The site considered here, on the oxetanocin A resistance protein from Erythrobacteraceae, mixes two kinds of chemistry. Leucines and aromatic rings on its helices and neighbouring loops offer surface to bury, but they lie among arginines, a lysine and several acids. A binder has to cover the nonpolar patches without stranding those charges away from water. Every structure and every statement about binding below comes from computation, and none from measurement.

Target sequence: MAPVLETRSDCSRCAALCCIAYPSQDMPGFSAAKAAGEPCPKLGKDGLCTIYEDRVEQGFAGCTRYECFGAGQHVVQQLFGGRDWREDRALLRPMIEAFLAMRPVSDLAYLAEKAMEAAPQDGLKEDLRQVGRELREIAGSLHTVRDSGRIARCERALRSIYASLDPAHLRKS

The starting design was a 64-residue minibinder: MRSELTERDLRIASRRLNHRFGDPTLEDIRRVAREIRRELDVDDDNYFRDLLFYLFRVAARLSR

The two are predicted to dock like this:
Amino acid sequence: MAPVLETRSDCSRCAALCCIAYPSQDMPGFSAAKAAGEPCPKLGKDGLCTIYEDRVEQGFAGCTRYECFGAGQHVVQQLFGGRDWREDRALLRPMIEAFLAMRPVSDLAYLAEKAMEAAPQDGLKEDLRQVGRELREIAGSLHTVRDSGRIARCERALRSIYASLDPAHLRKS
Amino acid sequence: MRSELTERDLRIASRRLNHRFGDPTLEDIRRVAREIRRELDVDDDNYFRDLLFYLFRVAARLSR
């Protein structure tokens, strides 16, 4: 059975994947330009952030506010078995690729969770549970997490559910 | 320090999403949410999460 997807980020169980994956333009609060896939200039030789406690003062407030909805720890803990590119540099590119693939899955998992909190109808709740089950299955392996077609179908299903949550909002055109 | 998502914030964010995109992707929606949070300098994680939830609802209307 696929594990339940955590949607709360826990950076203590991650390998700094967002610090590497994204260019600075996608992470507000960065004072220095960084290309996607390029290690953050503040990562030390040991793979730890050299300014962790001072990120805001050093112009890196974006790191303290970045929300991956748990994609980072999922990749490290569930997809790579707790292994870490900082201990095995051959893992760097595969882990970054998995993280980027997992990001939309984690986004949809969060949005499904929020819709469940807002959905009053049993029919919508069952549709949301089905989307949640599919997202857990997609997130279960390195192969399935890259299945953009399955992810797109989940997104379409979730958009349809969202359009039904509040009919008053749906009347605006 | 501002922490609450207001109706004015929602109108600004919705207008920006609609103006820039006909069929916004998840990344487009995240980008708008990040821009609004940055411009208003809100230091609250729930603000971004709530704004993302709202904008995805707006985007669902655009896709129908």
């Amino acid at each position: 059975m696929a594990p339940v997807l955590e949607t709360r980020s826990d950076c203590s169980r991650c390998a700094a994947l967002c610090c590497i994956a994204y260019p600075s333009q996608d992470m507000p609060g960065f004072s220095a330009a960084k290309a996607a896939g390029e290690p953050c200039p503040k990562l030390g030789k040991d793979g730890l952030c050299t300014i962790y406690e001072d990120r805001v003062e050093q112009g890196f407030a974006g790191c303290t506010r970045y929300e991956c909805f748990g994609a980072g720890q999922h990749v490290v803990q569930q997809l790579f078995g707790g292994r870490d590119w900082r201990e095995d540099r051959a893992l760097l590119r595969p882990m970054i690729e998995a993280f980027l693939a997992m990001r939309p899955v984690s986004d949809l998992a969060y949005l499904a969770e929020k819709a469940m909190e807002a959905a009053p109808q049993d029919g919508l709740k069952e549709d949301l549970r089905q989307v949640g089950r599919e997202l857990r299955e997609i997130a279960g392996s390195l192969h399935t997490v890259r299945d953009s077609g399955r992810i797109a179908r989940c997104e379409r299903a979730l958009r349809s559910i969202y359009a039904s949550l509040d009919p008053a909002h749906l009347r605006k055109s | 320090m501002r922490s609450e998502l207001t109706e004015r914030d929602l109108r600004i964010a919705s207008r920006r999403l609609n103006h820039r995109f006909g069929d916004p992707t998840l990344e487009d929606i995240r980008r708008v949410a990040r821009e609004i949070r940055r411009e208003l300098d809100v230091d609250d994680d729930n603000y971004f999460r709530d704004l993302l939830f709202y904008l995805f609802r707006v985007a669902a209307r655009l896709s129908r």

It met the target mainly through its second and third helices. At each step a script made one or two substitutions in the working design, the best one so far, and the variant was compared with it.

## Step 1: L52F

L52F gave a better predicted binder and became the working design. On the binder's third helix, Leu52 had reached only the target's Phe69. The phenylalanine kept that contact and extended to Asp107, Tyr110 and Leu111, probably filling space the leucine had left open between a target loop and helix. Nearby, the binder's Arg30 gained contact with Phe69, and its Arg49 picked up a hydrogen bond to the backbone of the target's Thr7.

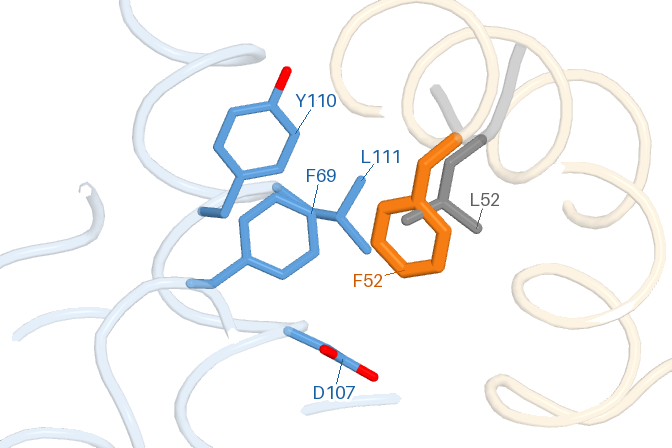
L52F beside the target's Phe69, Asp107, Tyr110 and Leu111, with the old side chain gray, the new one orange and target residues blue. Here and below, any dashes link polar atoms that lie close in one sampled model; the text goes by what most predictions agree on, which may be fewer bonds.

## Step 2: R61Y

With R61Y, predicted affinity was about the same, so the working design stayed. Arg61, late in the third helix, had only grazed the target's Pro167. The tyrosine rested against that proline, while the binder's Arg57 lost a hydrogen bond to its backbone. An added contact at this edge brought no net benefit.

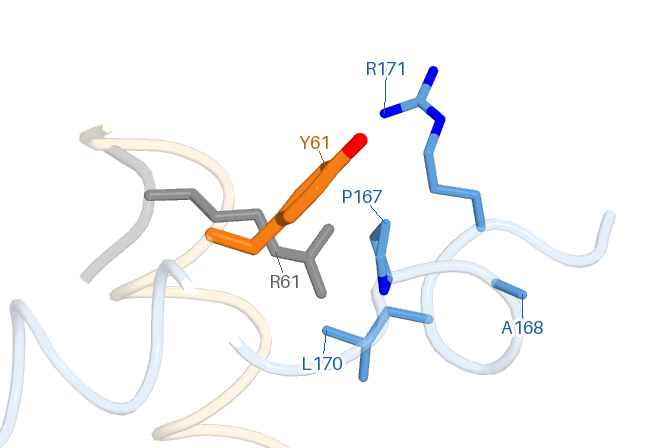
R61Y with the target's Pro167, Ala168, Leu170 and Arg171.

## Step 3: R49V

R49V was predicted to bind far more weakly and was dropped. From the third helix, Arg49 had formed a salt bridge with the target's Glu67, made hydrogen bonds involving the backbone at Thr7 and Tyr110, and lain against Arg8 and Phe69. Valine still touched Glu67, Phe69 and Tyr110 but made none of the polar bonds, and the binder's Phe48 lost hold of Phe69. The arginine's reach and charged tip apparently outweighed any repulsion from the target's Arg8.

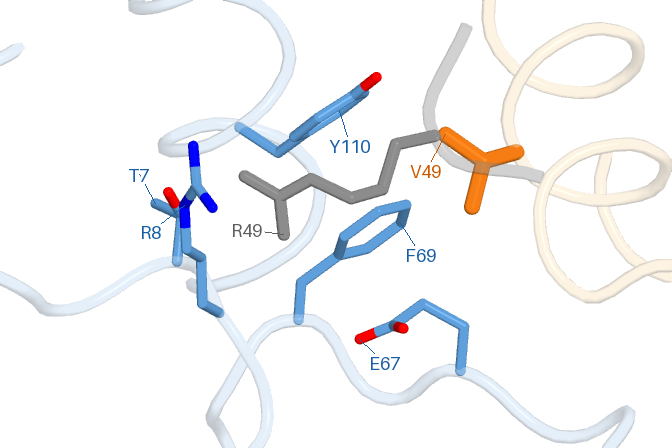
R49V among the target's Thr7, Arg8, Glu67, Phe69 and Tyr110.

## Step 4: R31T

R31T left predicted binding essentially unchanged and was not kept. Neither arginine nor threonine at this second-helix position made lasting contact with the target. The hydrogen bond from the binder's Arg57 to the target's Pro167 vanished again, suggesting that it was fragile and worth little.

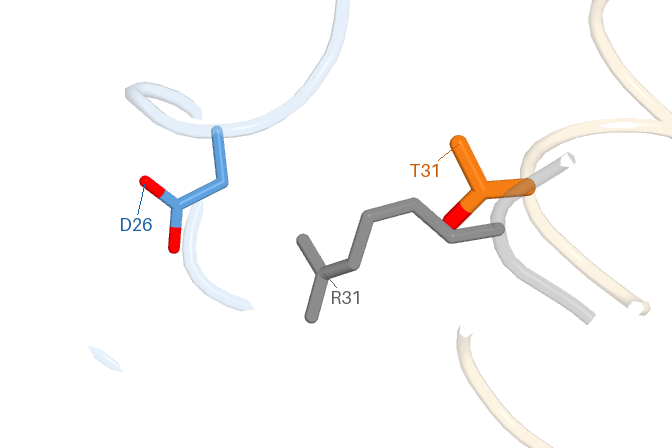
R31T and the target's Asp26.

## Step 5: D23N

The D23N variant was neither a better nor a poorer predicted binder, and Asp23 stayed. This residue, in the loop before the second helix, only brushed the target's Arg159, as did the asparagine. The opposite charges were probably too loosely associated for neutralizing the acid to matter.

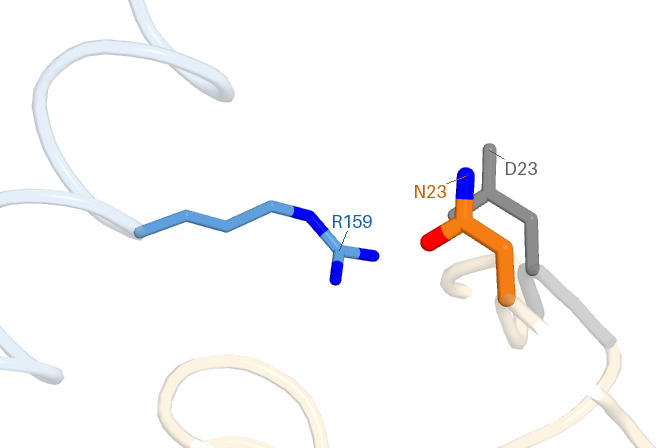
D23N near the target's Arg159.

## Step 6: L26W+R49Y

Predicted affinity was much lower for L26W+R49Y, and the pair was discarded. The variant could not be placed reliably on the target, so its contacts are unknown. Leu26, on the second helix, had sat against the target's Pro104, Leu108 and Glu155, where tryptophan may be too bulky. Tyrosine at 49 could not have kept the salt bridge to Glu67. Either substitution, or both, could be responsible.

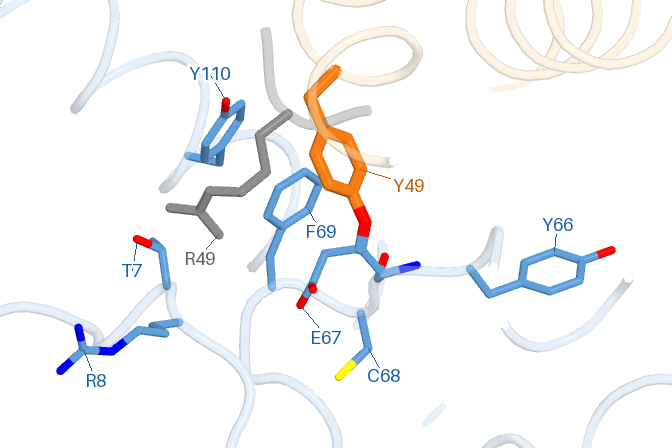
R49Y with the target's Thr7, Arg8, Glu67, Phe69 and Tyr110.

## Step 7: L26E

L26E on its own made a far poorer predicted binder and was set aside. No dependable binding arrangement emerged. A glutamate in place of this leucine would bring a carboxylate against the target's nonpolar Pro104 and Leu108, and near the like-charged Asp107 and Glu155. I infer that the position needs a hydrophobic side chain, possibly one of limited size.

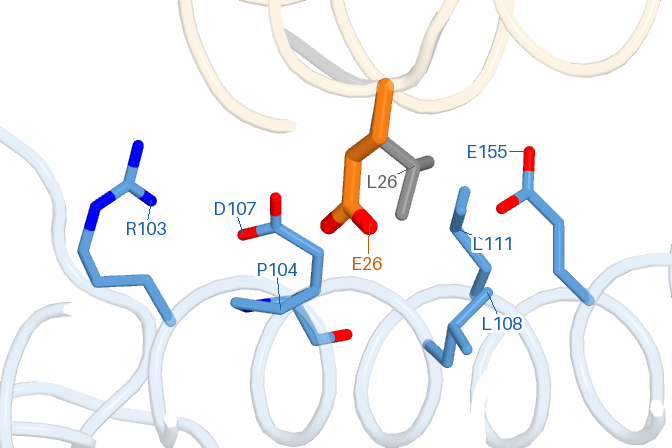
L26E overlaid on the working design's pose, among the target's Pro104, Asp107, Leu108 and Glu155.

## Step 8: A59E+S63D

For A59E+S63D, predicted binding was much weaker, and neither substitution was kept. Ala59 in the third helix and Ser63 just beyond it had both been at the fringe of the target's Arg159. Acids there might have paired with the arginine, yet the model found no convincing complex. Those faint original contacts do not explain the loss.

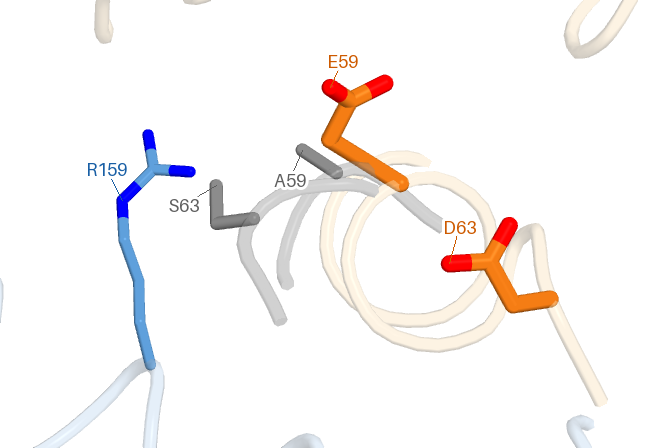
A59E+S63D overlaid on the working design's pose, near the target's Arg159.

## Step 9: R34D

R34D was predicted to bind about as tightly as the working design, which was retained. Arg34, on the second helix, had skimmed the target's Asp26, Gly62 and Tyr66, and the aspartate made no persistent contact. That even a charge reversal passed suggests the arginine had contributed little.

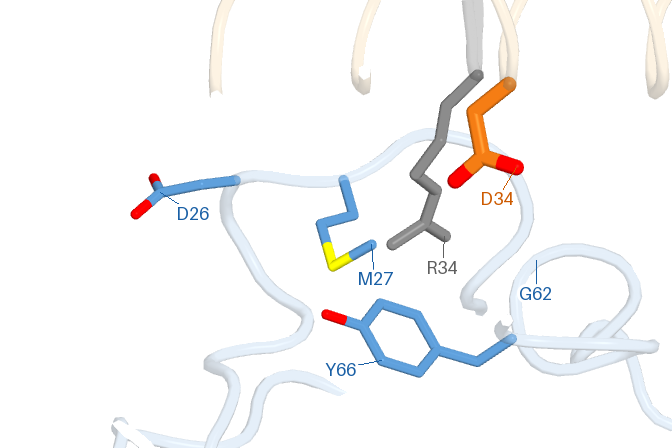
R34D with the target's Asp26, Met27, Gly62 and Tyr66.

## Step 10: R49M+F56L

R49M+F56L lowered predicted affinity sharply and went no further. The variant's position on the target was too uncertain to read contacts from. Methionine has much of arginine's length but cannot form its salt bridge. Phe56, on the third helix, had nestled among the target's Leu111, Leu158, Arg159 and Tyr162, which a smaller leucine might cover less well. The two effects could not be separated.

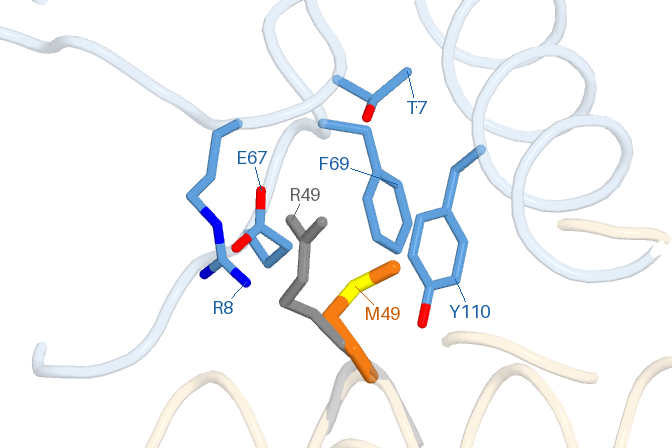
R49M overlaid on the working design's pose, with the target's Thr7, Arg8, Glu67, Phe69 and Tyr110.

## Step 11: R30Y+Y54M

R30Y+Y54M was predicted to bind more tightly, and both substitutions entered the working design. On the second helix, Arg30 had formed a salt bridge with the target's Asp107 but sat close to the like-charged Arg103. Tyrosine gave up both interactions, kept the hydrogen bond to the Glu67 backbone and the contact with Phe69, and added Tyr66. On the third helix, Met54 reached the target's Leu170, where Tyr54 had made no regular contact.

The binder's Leu26 also traded Glu155 for Asp107, and its Glu27 lost a salt bridge to Arg103. Nonpolar contact seems to have more than repaid the lost ion pairs, though neither substitution can be credited alone.

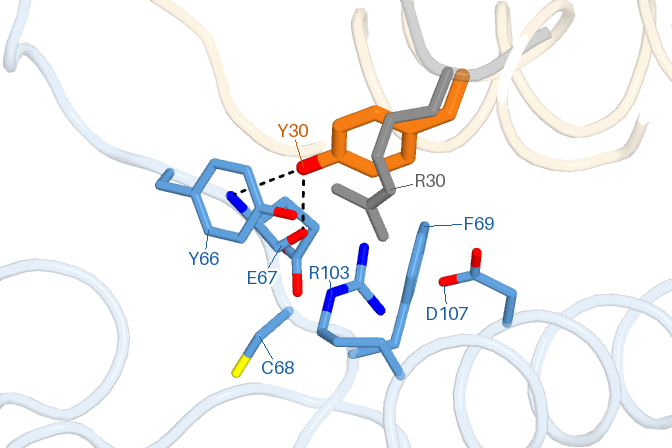
R30Y with the target's Tyr66, Glu67, Phe69, Arg103 and Asp107.

## Step 12: R34K+A60Y

R34K+A60Y was a much poorer predicted binder and was rejected. The binder moved to a different pose. Ala60, on the third helix, had fitted against the target's Arg159 and Tyr162, whereas Tyr60 turned up at Glu67 and Phe69, with a backbone-to-backbone hydrogen bond to Glu67. Arg34 had by now been leaning on Tyr66, but Lys34 found no stable partner. A large ring may not have fitted in the alanine's place, although this pair alone could not show that.

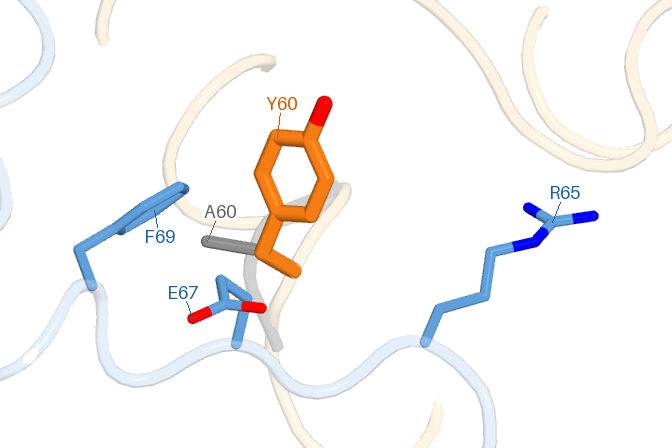
A60Y with the two binders superposed, beside the target's Arg65, Glu67 and Phe69.

## Step 13: R34K

R34K alone made no appreciable difference to predicted binding and was not adopted. The lysine exchanged the arginine's contact with the target's Tyr66 for a hydrogen bond to the Gly62 backbone. Its tolerance here points to A60Y as the likely cause of the previous step's loss.

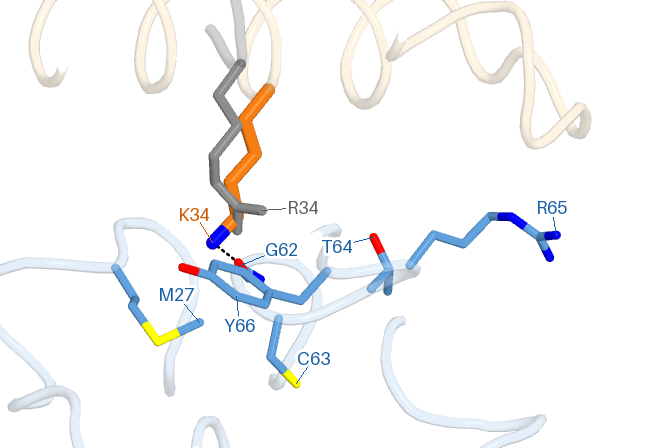
R34K near the target's Gly62, Arg65 and Tyr66.

## Step 14: F56M

After F56M, predicted binding was far weaker, so Phe56 remained. The model could not settle on a complex. Methionine is hydrophobic but flexible, and lacks the broad face that the ring had presented to the target's Leu111, Leu158, Arg159 and Tyr162. Together with the earlier variant carrying leucine here, this suggests that shape matters as well as nonpolar character.

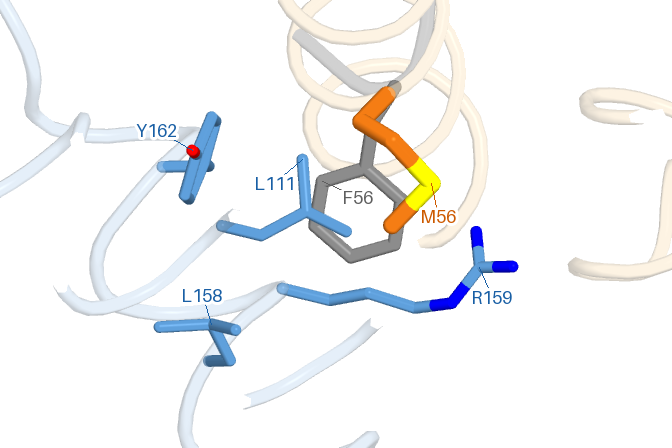
F56M overlaid on the working design's pose, among the target's Leu111, Leu158, Arg159 and Tyr162.

## Step 15: E7D+R16V

Predicted affinity held roughly level with E7D+R16V, and the working design stood. Both positions lie on the first helix. Glu7 had touched the target's Leu170, which the shorter aspartate no longer did, and position 16 stayed clear of the target with either residue. The binder's Asp45 came near the like-charged Glu67 without evident net cost.

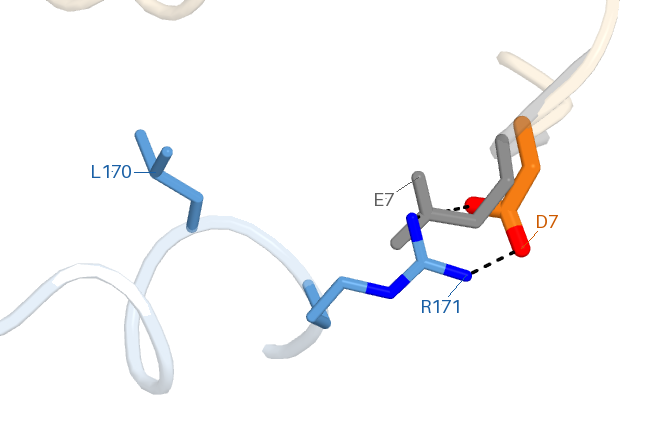
E7D with the target's Leu170 and Arg171.

## Step 16: F52P+R57K

The F52P+R57K variant was predicted to bind much more weakly and was abandoned. It yielded no trustworthy placement. Proline would remove the ring lying against the target's Phe69, Tyr110 and Leu111, and would probably distort the third helix. Arg57 had lain along Tyr162 and Leu165 and hydrogen-bonded to the Asp166 backbone, which lysine might not reproduce. The proline is the likelier cause, but it was not tested alone.

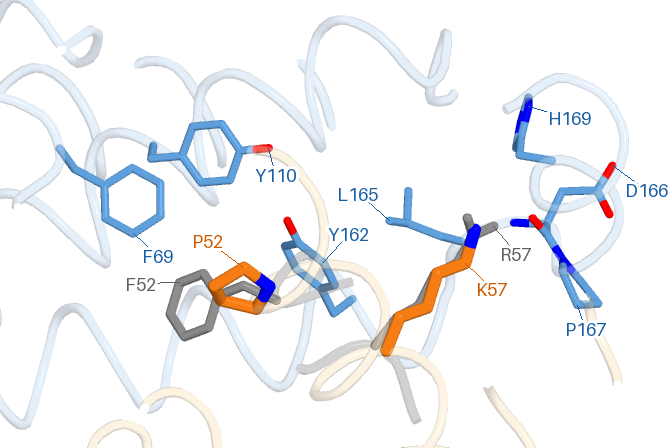
F52P+R57K overlaid on the working design's pose, with the target's Phe69, Tyr110, Tyr162, Leu165 and Asp166.

## Step 17: E7A+P24E

E7A+P24E had lower predicted affinity and was not carried forward. Ala7 lost the contact with the target's Leu170, and the binder's Asp45 again approached Glu67, but both had happened in step 15 without penalty. Glu24 preserved the backbone hydrogen bond that Pro24 had made with the target's Arg159. The contacts therefore leave the decline unexplained, although the proline may have usefully stiffened the loop before the second helix.

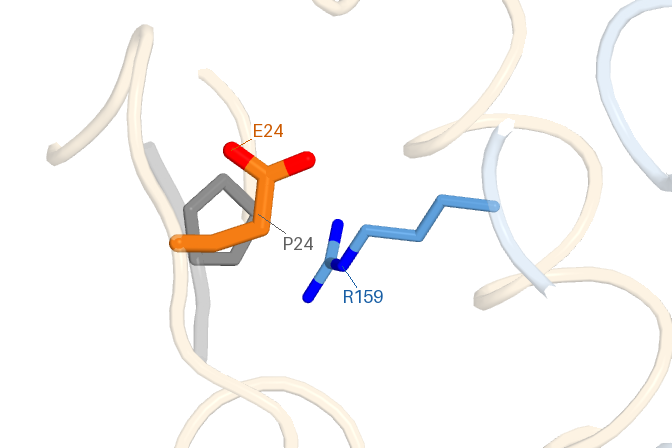
P24E beside the target's Arg159.

## Step 18: E7D

By itself, E7D left predicted affinity about where it was, and Glu7 was kept. The aspartate let go of the target's Leu170 and only just reached Arg171. The binder's Leu5 gained contact with Arg171, while its Arg37 neared the like-charged Arg65. The Glu7 contact thus looked dispensable, which shifts suspicion for step 17 toward P24E without clearing the alanine.

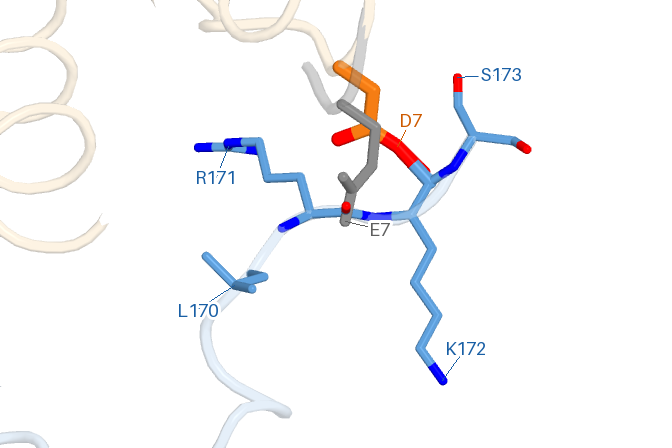
E7D near the target's Leu170, Arg171, Lys172 and Ser173.

## What the target wants

The best design overall was the one from step 11, carrying R30Y+L52F+Y54M. It was predicted to bind far more tightly than the starting design, and its interface was modelled with confidence.

Final sequence: MRSELTERDLRIASRRLNHRFGDPTLEDIYRVAREIRRELDVDDDNYFRDLFFMLFRVAARLSR

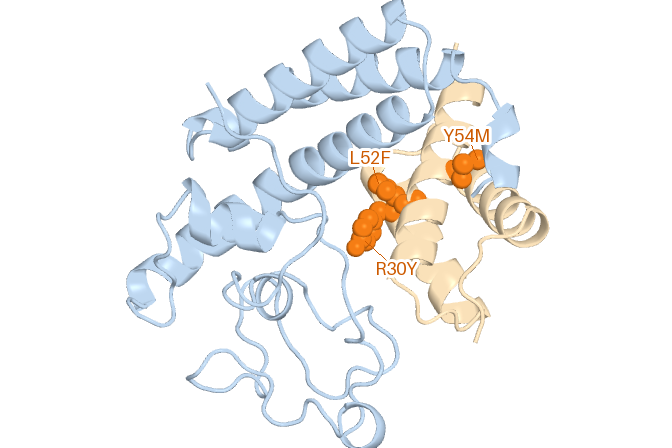
The whole final complex, with the target pale blue, the binder pale orange and the side chains that differ from the start as orange spheres.

The predictions favor an aromatic core on the binder's third helix, with Phe52 spanning the target's Phe69, Tyr110 and Leu111, and Phe56 set among Leu111, Leu158, Arg159 and Tyr162. The binder's Phe48, Phe53 and Arg57 flank that core, though their separate contributions were not tested. Position 49 appears to need arginine's length and polar tip to link the target's Glu67 and Thr7, and position 26 a nonpolar side chain such as leucine against Pro104 and Leu108. Tyr30 and Met54 are favored as a pair, extending the interface to the target's Tyr66 and Leu170.

The same predictions argue against an acid at binder position 26, loss of the arginine at 49 or the ring at 56, and acids at 59 and 63 together. More tentatively, they favor keeping position 60 small, leaving Pro24 in place and keeping proline out of the third helix. Binder positions 7, 16, 23, 31, 34 and 61 each tolerated a substitution but offered no predicted gain.